# A nanobody against the helical face of a transcriptional regulator

The site on this transcriptional regulator posed a problem of mixed chemistry. Its helices exposed methionine, leucine and isoleucine side chains right beside glutamates and polar loops, so a binder had to cover a greasy surface while accommodating charged groups that prefer water.

Target sequence: MRMTIGERIKIMRESERLTSLPDTAKMLGLNRDALWRYESGKTIPNAEVIEQILNNPRFEKYALWFMTGKIAPESGQIAPALAHYGQEPTDLPPSERKIG

Starting nanobody sequence: EVQLVESGGGLVQPGGSLTLSCAASGFTSRPLWMAWYRQAPGKKRELVAGILGDKFIIYMDSVKGRFTISRDNAKNSVYLQMNSLRAEDTAVYYCAATKLIGGELPFYWGQGTLVTVSS

A model of the two together, with the target as the first chain:
């Protein structure tokens, strides 16, 4: 099954050791309940919300991974640490392999 | 049907400039992510530049200061201005886009346009 947008958000948050959903929501400029709803899949964030999350200094280094499943370390674009645990990116280009 | 069509490739001397263009069609709303990738013979495809929304831009280190990505949302187009070109910039350049559809981020590729930097 594909990794959802909510699961990608959760992976970034947990990889940054941001254990408080209310504090993380405040950091991202989101309502405290909105982040939980995105991560759990109850609400799908729109494009503006995704941009808001990925423009944050804590998460911008994951933007390429979030959008594509790929990385570019020479450009400062990396995968979240927890992205390697049992996950298979489903939106990678056909010739790409998971980086681990 | 989503299509990405690149243009603007060609032969140019070292130190020269080119502008690549990519027109996106078949999207019902603008793509969230648009980018240029390149692939030289015998090498893997690599990100050159990408733009998320209107403002968040990623450049490969070797092209920073020489290349500029931009997008025109009215035309659903993305551009790559390439200045101070070097032989190592020779590659097929591919346009790419990701759009949010139903909570998923499908990825689309163009056919590519060849850039050759040679004396």
């Amino acid at each position: 099954m594909r990794m959802t947008i909510g699961e990608r958000i959760k992976i970034m948050r947990e990889s940054e050791r941001l254990t408080s959903l209310p504090d993380t929501a405040k950091m991202l400029g989101l309502n405290r309940d909105a982040l939980w709803r995105y991560e759990s899949g109850k609400t799908i964030p729109n494009a503006e919300v995704i941009e808001q999350i990925l423009n944050n200094p804590r998460f911008e280094k994951y933007a390429l991974w979030f959008m594509t499943g790929k990385i570019a370390p020479e450009s400062g674009q990396i995968a979240p640490a927890l992205a390697h645990y049992g996950q298979e990116p489903t939106d990678l280009p056909p010739s790409e392999r998971k980086i681990g | 049907e989503v299509q990405l069509v690149e243009s603007g490739g060609g032969l140019v001397q070292p130190g020269g400039s080119l502008t690549l263009s990519c027109a996106a069609s078949g999207f019902t709303s603008r793509p969230l992510w648009m980018a240029w990738y390149r692939q030289a013979p015998g090498k893997k495809r690599e990100l050159v530049a990408g733009i998320l929304g209107d403002k968040f831009i990623i450049y490969m280190d070797s092209v920073k200061g020489r290349f500029t990505i931009s997008r025109d949302n009215a035309k659903n187009s993305v551009y790559l201005q390439m200045n101070s070109l070097r032989a190592e910039d020779t590659a097929v350049y591919y346009c790419a886009a990701t759009k949010l559809i139903g909570g998923e981020l499908p990825f689309y590729w163009g056919q590519g346009t060849l850039v050759t930097v040679s004396s």

All structures and outcomes here were computed from models of the interface, and none was measured. Numbering runs sequentially along each chain and follows no antibody scheme.

In the starting model, target Met67 was surrounded by binder Leu32 and Trp33 from CDR1, Leu52 from CDR2, and Thr98 and Leu105 from CDR3. Nearby, binder Arg30 formed a salt bridge with target Glu51. Each step was made from, and compared with, the best design so far, called the current lead.

## CDR2 along the target helices

In the first step, mutating binder Phe56 to Leu rendered the nanobody more potent at binding in the prediction. The phenyl ring had rested against target Glu60 and Ala63, whereas leucine kept only Glu60. A lost contact hardly explains a gain, though a smaller aliphatic side chain may have sat more easily beside the glutamate. Leu56 was carried forward.

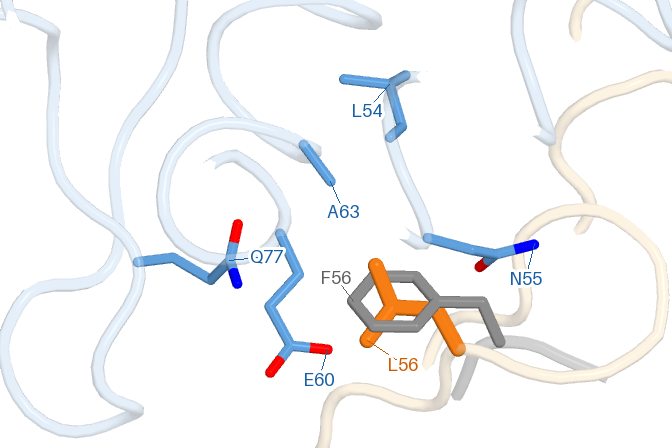
Binder Phe56 to Leu near target Glu60 and Ala63, with the old side chain gray, the new one orange and target residues blue. The close-ups each come from a single predicted structure, whose polar contacts are dashed; the discussion ignores those that don't recur across predictions.

When binder Leu52 to Met and Gly102 to Met were made together, predicted binding stayed about where it was. Met52 preserved leucine's contacts with target Leu54 and Met67 and also reached Glu51, while binder residue 102, in CDR3, only grazed target Ile44 before and after. A conservative swap and a peripheral one apparently changed little, and neither was kept.

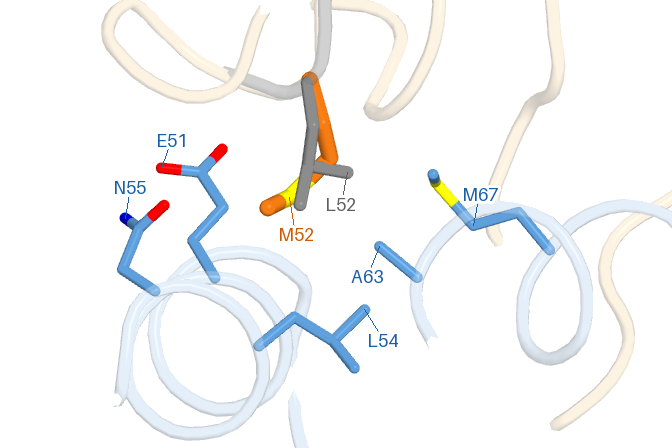
Binder Leu52 to Met among target Glu51, Leu54 and Met67.

Mutating binder Leu56 to Tyr left the nanobody a weaker binder in the model. Tyrosine lay against target Glu60 and Ala63 and hydrogen-bonded to the Glu60 backbone and to Gln77, while binder Asp61 lost touch with target Glu74. The new hydrogen bonds may not have repaid the cost of fitting a ring here, consistent with phenylalanine also trailing leucine. Leu56 stayed.

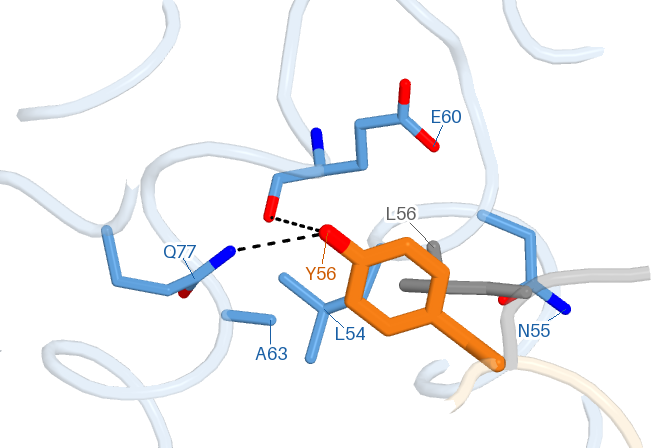
Binder Leu56 to Tyr beside target Glu60, Ala63 and Gln77.

## CDR1 and the far end of CDR3

With binder Leu32 to Ile and Phe107 to Glu, the nanobody was predicted to bind better. Ile32 touched the same target residues as leucine had: Ala47, Ile50, Glu51 and Met67. In CDR3, the ring that had leaned on target Thr68 gave way to a carboxylate paired with target Lys70. Binder Leu47 also met target Ala72, although binder Glu46 came close to the like charge of target Glu74.

The salt bridge is an attractive explanation, but neither mutation was made alone. Both entered the current lead.

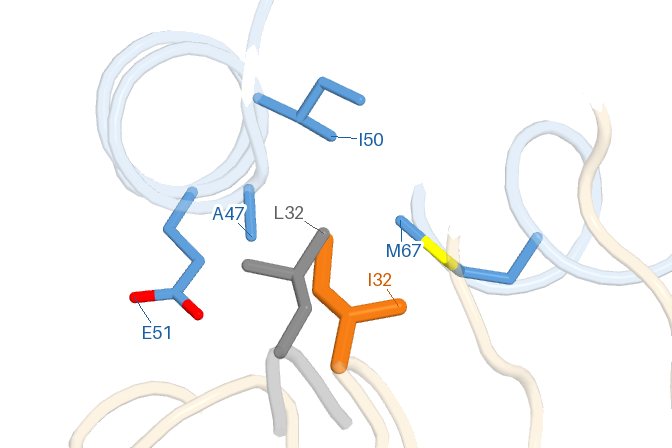
Binder Leu32 to Ile against target Ala47, Ile50, Glu51 and Met67.

For binder Ile32 to Ser, the computed verdict was essentially no change. Serine gave up target Ala47, Ile50 and Met67 but hydrogen-bonded to Glu51, and binder Thr98 came into contact with target Met67. At this border between polar and nonpolar surface, the gains plausibly offset the losses. The current lead retained Ile32.

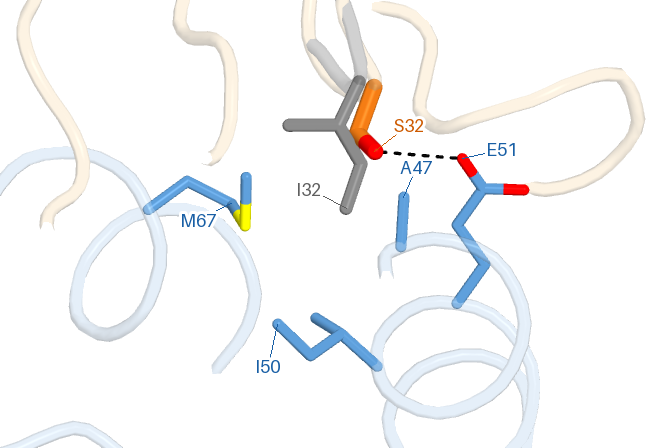
Binder Ile32 to Ser with target Ala47, Ile50, Glu51 and Met67.

## The loops around target Glu51

Changing binder Gly53 to Tyr made the nanobody far less potent in predicted binding. This CDR2 glycine had only brushed target Glu51, and the variant could not be placed reliably on the target, so there were no new contacts to interpret. The ring may have lacked room, or the loop may have depended on glycine's backbone freedom. Gly53 remained.

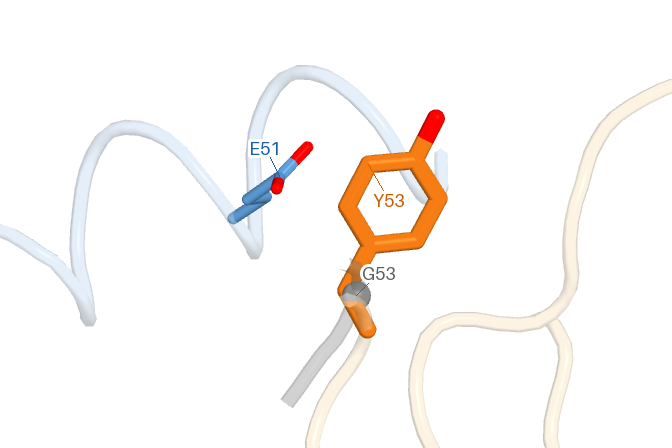
Binder Gly53 to Tyr next to target Glu51.

When binder Leu52 was mutated to Ile, modelled binding went down. Isoleucine held on to target Leu54 and Met67 but exchanged Glu51 for Ala63. Target Glu51 also lost its salt bridge to binder Arg30 and its contact with binder Ile32, instead hydrogen-bonding to the backbone of binder Asp54 and Lys55. Branching next to the backbone, which leucine and methionine both lack, may have forced this rearrangement. The mutation was dropped.

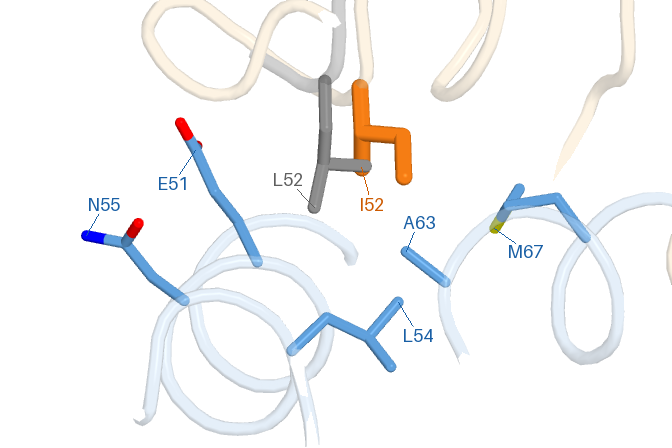
Binder Leu52 to Ile among target Glu51, Leu54, Ala63 and Met67.

Together, binder Arg30 to Lys and Gly103 to Ser left a much weaker predicted binder. Lysine kept the positive charge but not the salt bridge to target Glu51, and made no lasting contact. In CDR3, Gly103 had skimmed target Ile5 and Ile44, whereas serine just reached target Arg8. The nanobody shifted, bringing its Asp54 near the like charge of target Glu51. Either lysine's shorter reach or the loss of glycine could have been responsible, and both mutations were discarded.

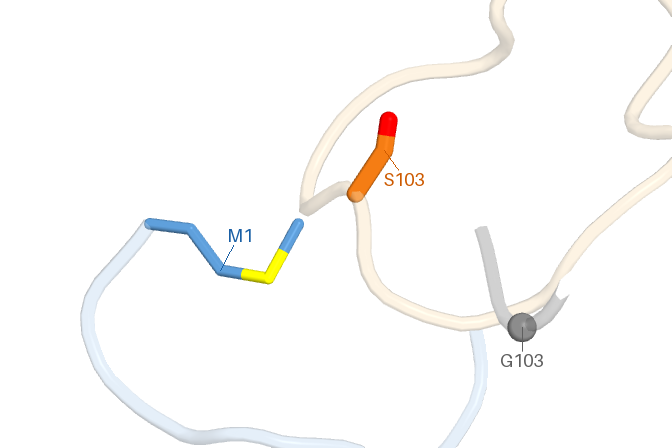
Binder Gly103 to Ser near target Met1, with the current lead superposed on the variant's pose.

## The surface centred on target Met67

Once binder Trp33 was changed to Leu, the nanobody was expected to bind better. The indole had spanned target Leu64 and Met67, and leucine touched only Met67. Meanwhile, binder Thr98 closed in on target Met67, and the backbone of binder Leu56 gained a hydrogen bond to target Asn55. Removing bulk from CDR1 may have let the neighbouring loops settle closer. Leu33 joined the current lead.

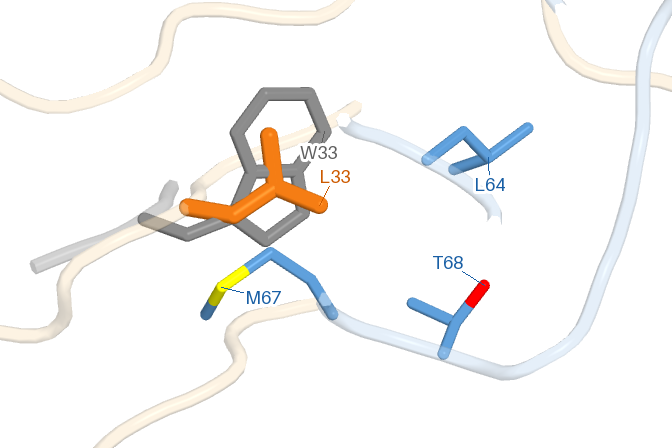
Binder Trp33 to Leu over target Leu64, Met67 and Thr68.

The prediction for binder Leu105 to Tyr was a large loss. Leucine had nestled among target Ile5, Phe66 and Met67, but tyrosine made only glancing contact with target Thr68. The binder moved, its Tyr37 leaving target Lys70 and its Leu56 losing the hydrogen bond to target Asn55. That hydrophobic recess probably could not accommodate a long ring with a polar tip, and Leu105 was retained.

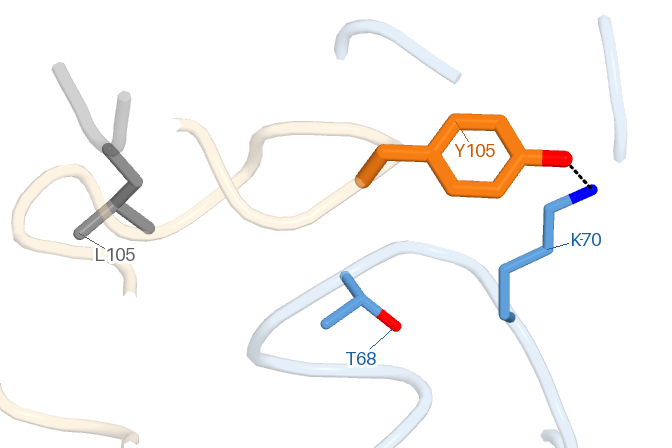
Binder Leu105 to Tyr near target Thr68 and Lys70, with the current lead superposed on the variant's pose.

## The CDR2 turn and its flanks

Combining binder Leu52 to Lys with Leu56 to Trp rendered the nanobody far less potent at binding, by computation. Leu52 had covered target Leu54 and Met67, and Leu56 had engaged target Asn55 and Glu60, but no trustworthy arrangement emerged for the variant. A charge on hydrophobic surface and a large ring at binder position 56 were both plausible liabilities, which this step could not separate. Neither was kept.

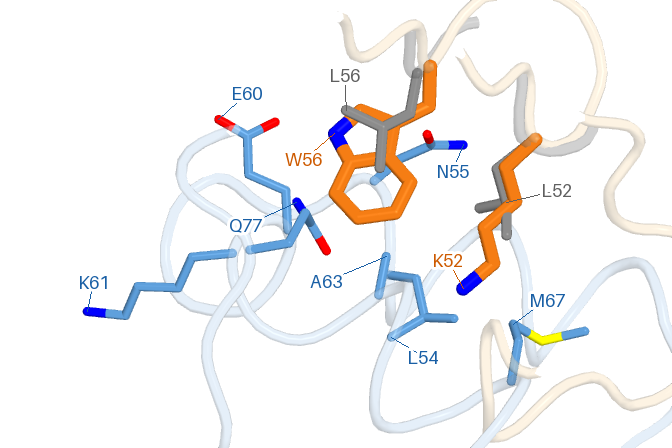
Binder Leu52 to Lys and Leu56 to Trp, overlaid on the current lead's pose near target Leu54, Asn55, Glu60 and Met67.

When binder Gly53 was mutated to Arg, predicted binding fell. Where glycine had scarcely reached target Glu51, arginine lay along it and formed a salt bridge. However, binder Arg30 lost its own bridge to that glutamate, and binder Tyr37 and Leu56 lost their links to target Lys70 and Asn55, respectively. The new arginine seems to have displaced an existing partner while crowding the interface, and Gly53 stayed.

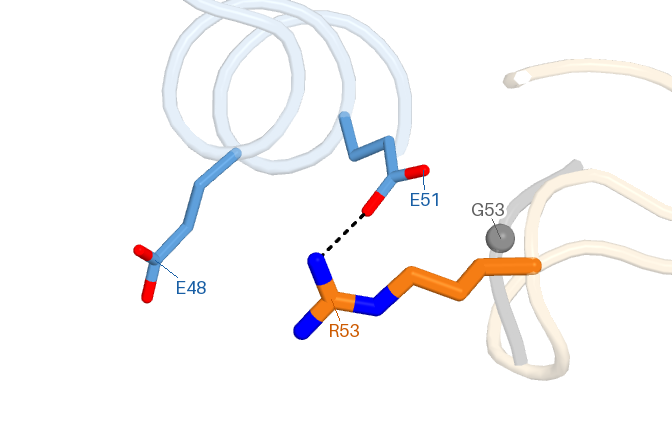
Binder Gly53 to Arg beside target Glu48 and Glu51.

## CDR3 and CDR1 on the hydrophobic patch

Mutating binder Leu105 to Ile left a weaker binder in the prediction. Isoleucine still met target Ile5, Phe66 and Met67, although binder Tyr37 parted from target Lys70. The local contacts did not explain the decline, but the isomer may have filled the same space less snugly. The current lead was unchanged.

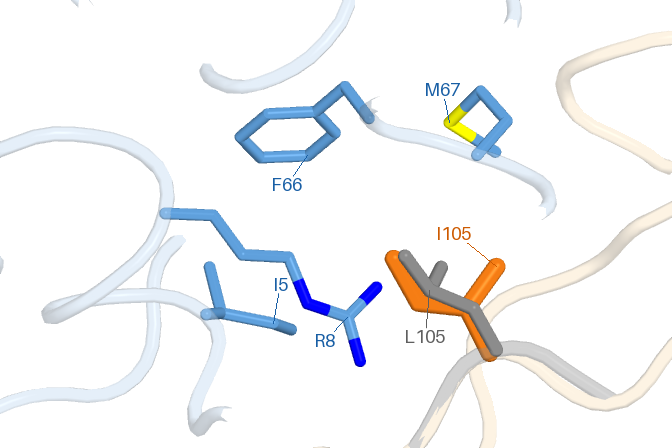
Binder Leu105 to Ile among target Ile5, Phe66 and Met67.

With binder Ile32 to Pro and Leu33 to Phe, the nanobody was predicted to bind far worse. Proline kept target Ala47 and Met67 but lost Ile50, while phenylalanine touched target Thr68 as well as Met67. The nanobody repositioned, rearranging its framework contacts and breaking the hydrogen bond from its Leu56 to target Asn55. Proline could have distorted CDR1, or the ring could have restored unwelcome bulk. The pair was rejected.

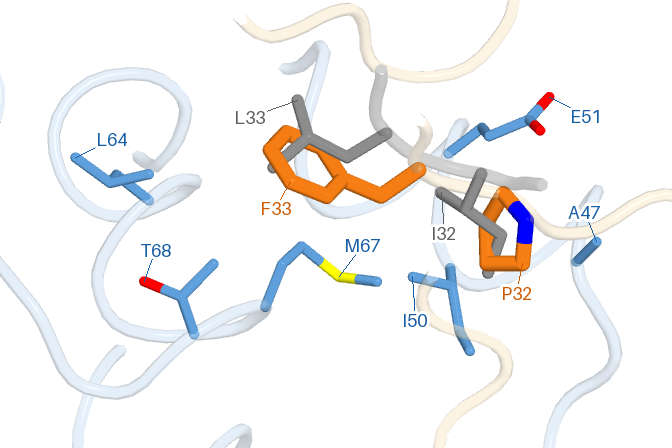
Binder Ile32 to Pro and Leu33 to Phe against target Ala47, Ile50, Met67 and Thr68.

## Along CDR3 and the edge of CDR2

The computed call for binder Tyr108 to His was no real change. Neither side chain made a persistent contact with the target, which probably accounts for the indifference. Tyr108 stayed.

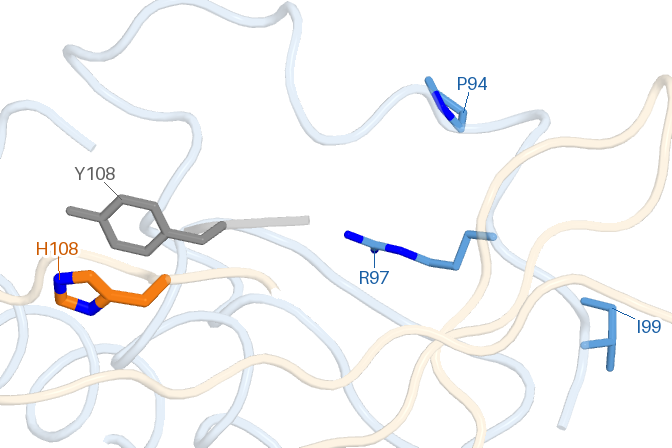
Binder Tyr108 to His with target Pro94, Arg97 and Ile99.

Changing binder Leu105 to Met made predicted binding far weaker. Methionine lost leucine's hold on target Ile5, Phe66 and Met67 and merely grazed Thr68. Taken with tyrosine and isoleucine, this suggested that the recess selected for leucine's particular shape, with hydrophobicity alone being insufficient. Leu105 was kept.

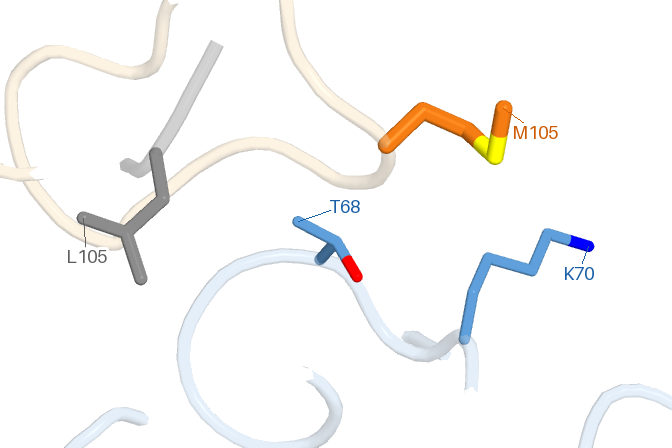
Binder Leu105 to Met near target Thr68 and Lys70, with the current lead superposed on the variant's pose.

When binder Ile58 to Ala and Gly103 to Ala were combined, expected binding dropped sharply. Ile58 had rested on target Gln77, and Gly103 had lain at the fringe of target Ile5 and Ile44. The variant's placement was too uncertain to show whether lost packing in CDR2 or strain in CDR3 mattered more. Neither mutation was carried forward.

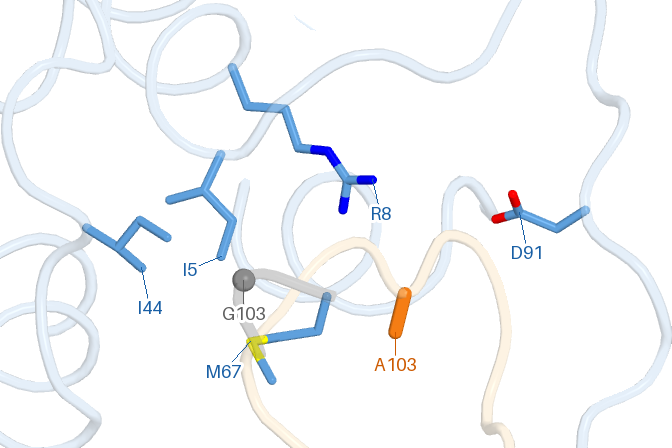
Binder Gly103 to Ala, overlaid on the current lead's pose near target Ile5, Arg8 and Ile44.

## The interface as a whole

The best design overall combined binder Leu32 to Ile, Trp33 to Leu, Phe56 to Leu and Phe107 to Glu. It was predicted to bind far better than the start, and its interface was modelled with confidence.

Final nanobody sequence: EVQLVESGGGLVQPGGSLTLSCAASGFTSRPILMAWYRQAPGKKRELVAGILGDKLIIYMDSVKGRFTISRDNAKNSVYLQMNSLRAEDTAVYYCAATKLIGGELPEYWGQGTLVTVSS

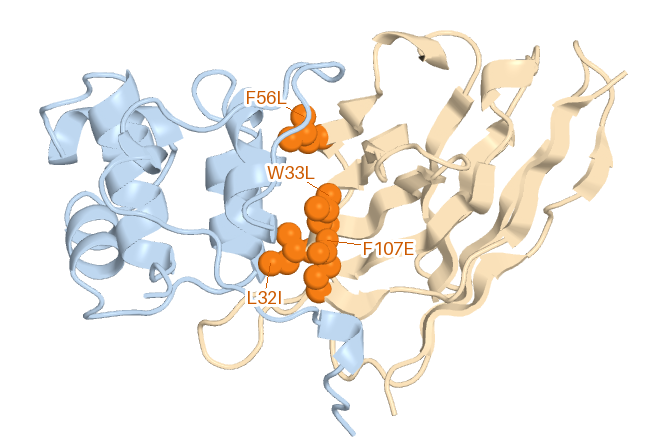
The final complex, with the target pale blue, the binder pale orange and side chains that differ from the start shown as orange spheres.

The predictions favored an aliphatic collar around target Met67, built on binder Leu33, Leu52 and Leu105. Binder position 105 was especially demanding, with leucine beating every replacement tried. Position 52 appeared to accept methionine but not isoleucine, whereas position 32 took isoleucine or serine about equally. At binder positions 33 and 56, leucine outperformed aromatic side chains even when the rings touched more of the target.

Around that core, the favored design paired binder Arg30 with target Glu51 and binder Glu107 with target Lys70, and laid binder Ile58 against target Gln77, although none of these positions was varied alone. The backbone of binder residues 59 to 61 added hydrogen bonds to target Glu74 and Ser75.

The predictions also favored keeping binder Gly53 and, less certainly, Gly103, which was only changed alongside other residues. They argued against adding bulk at the CDR2 turn, introducing a rival arginine for target Glu51, or treating hydrophobic side chains of similar size as interchangeable.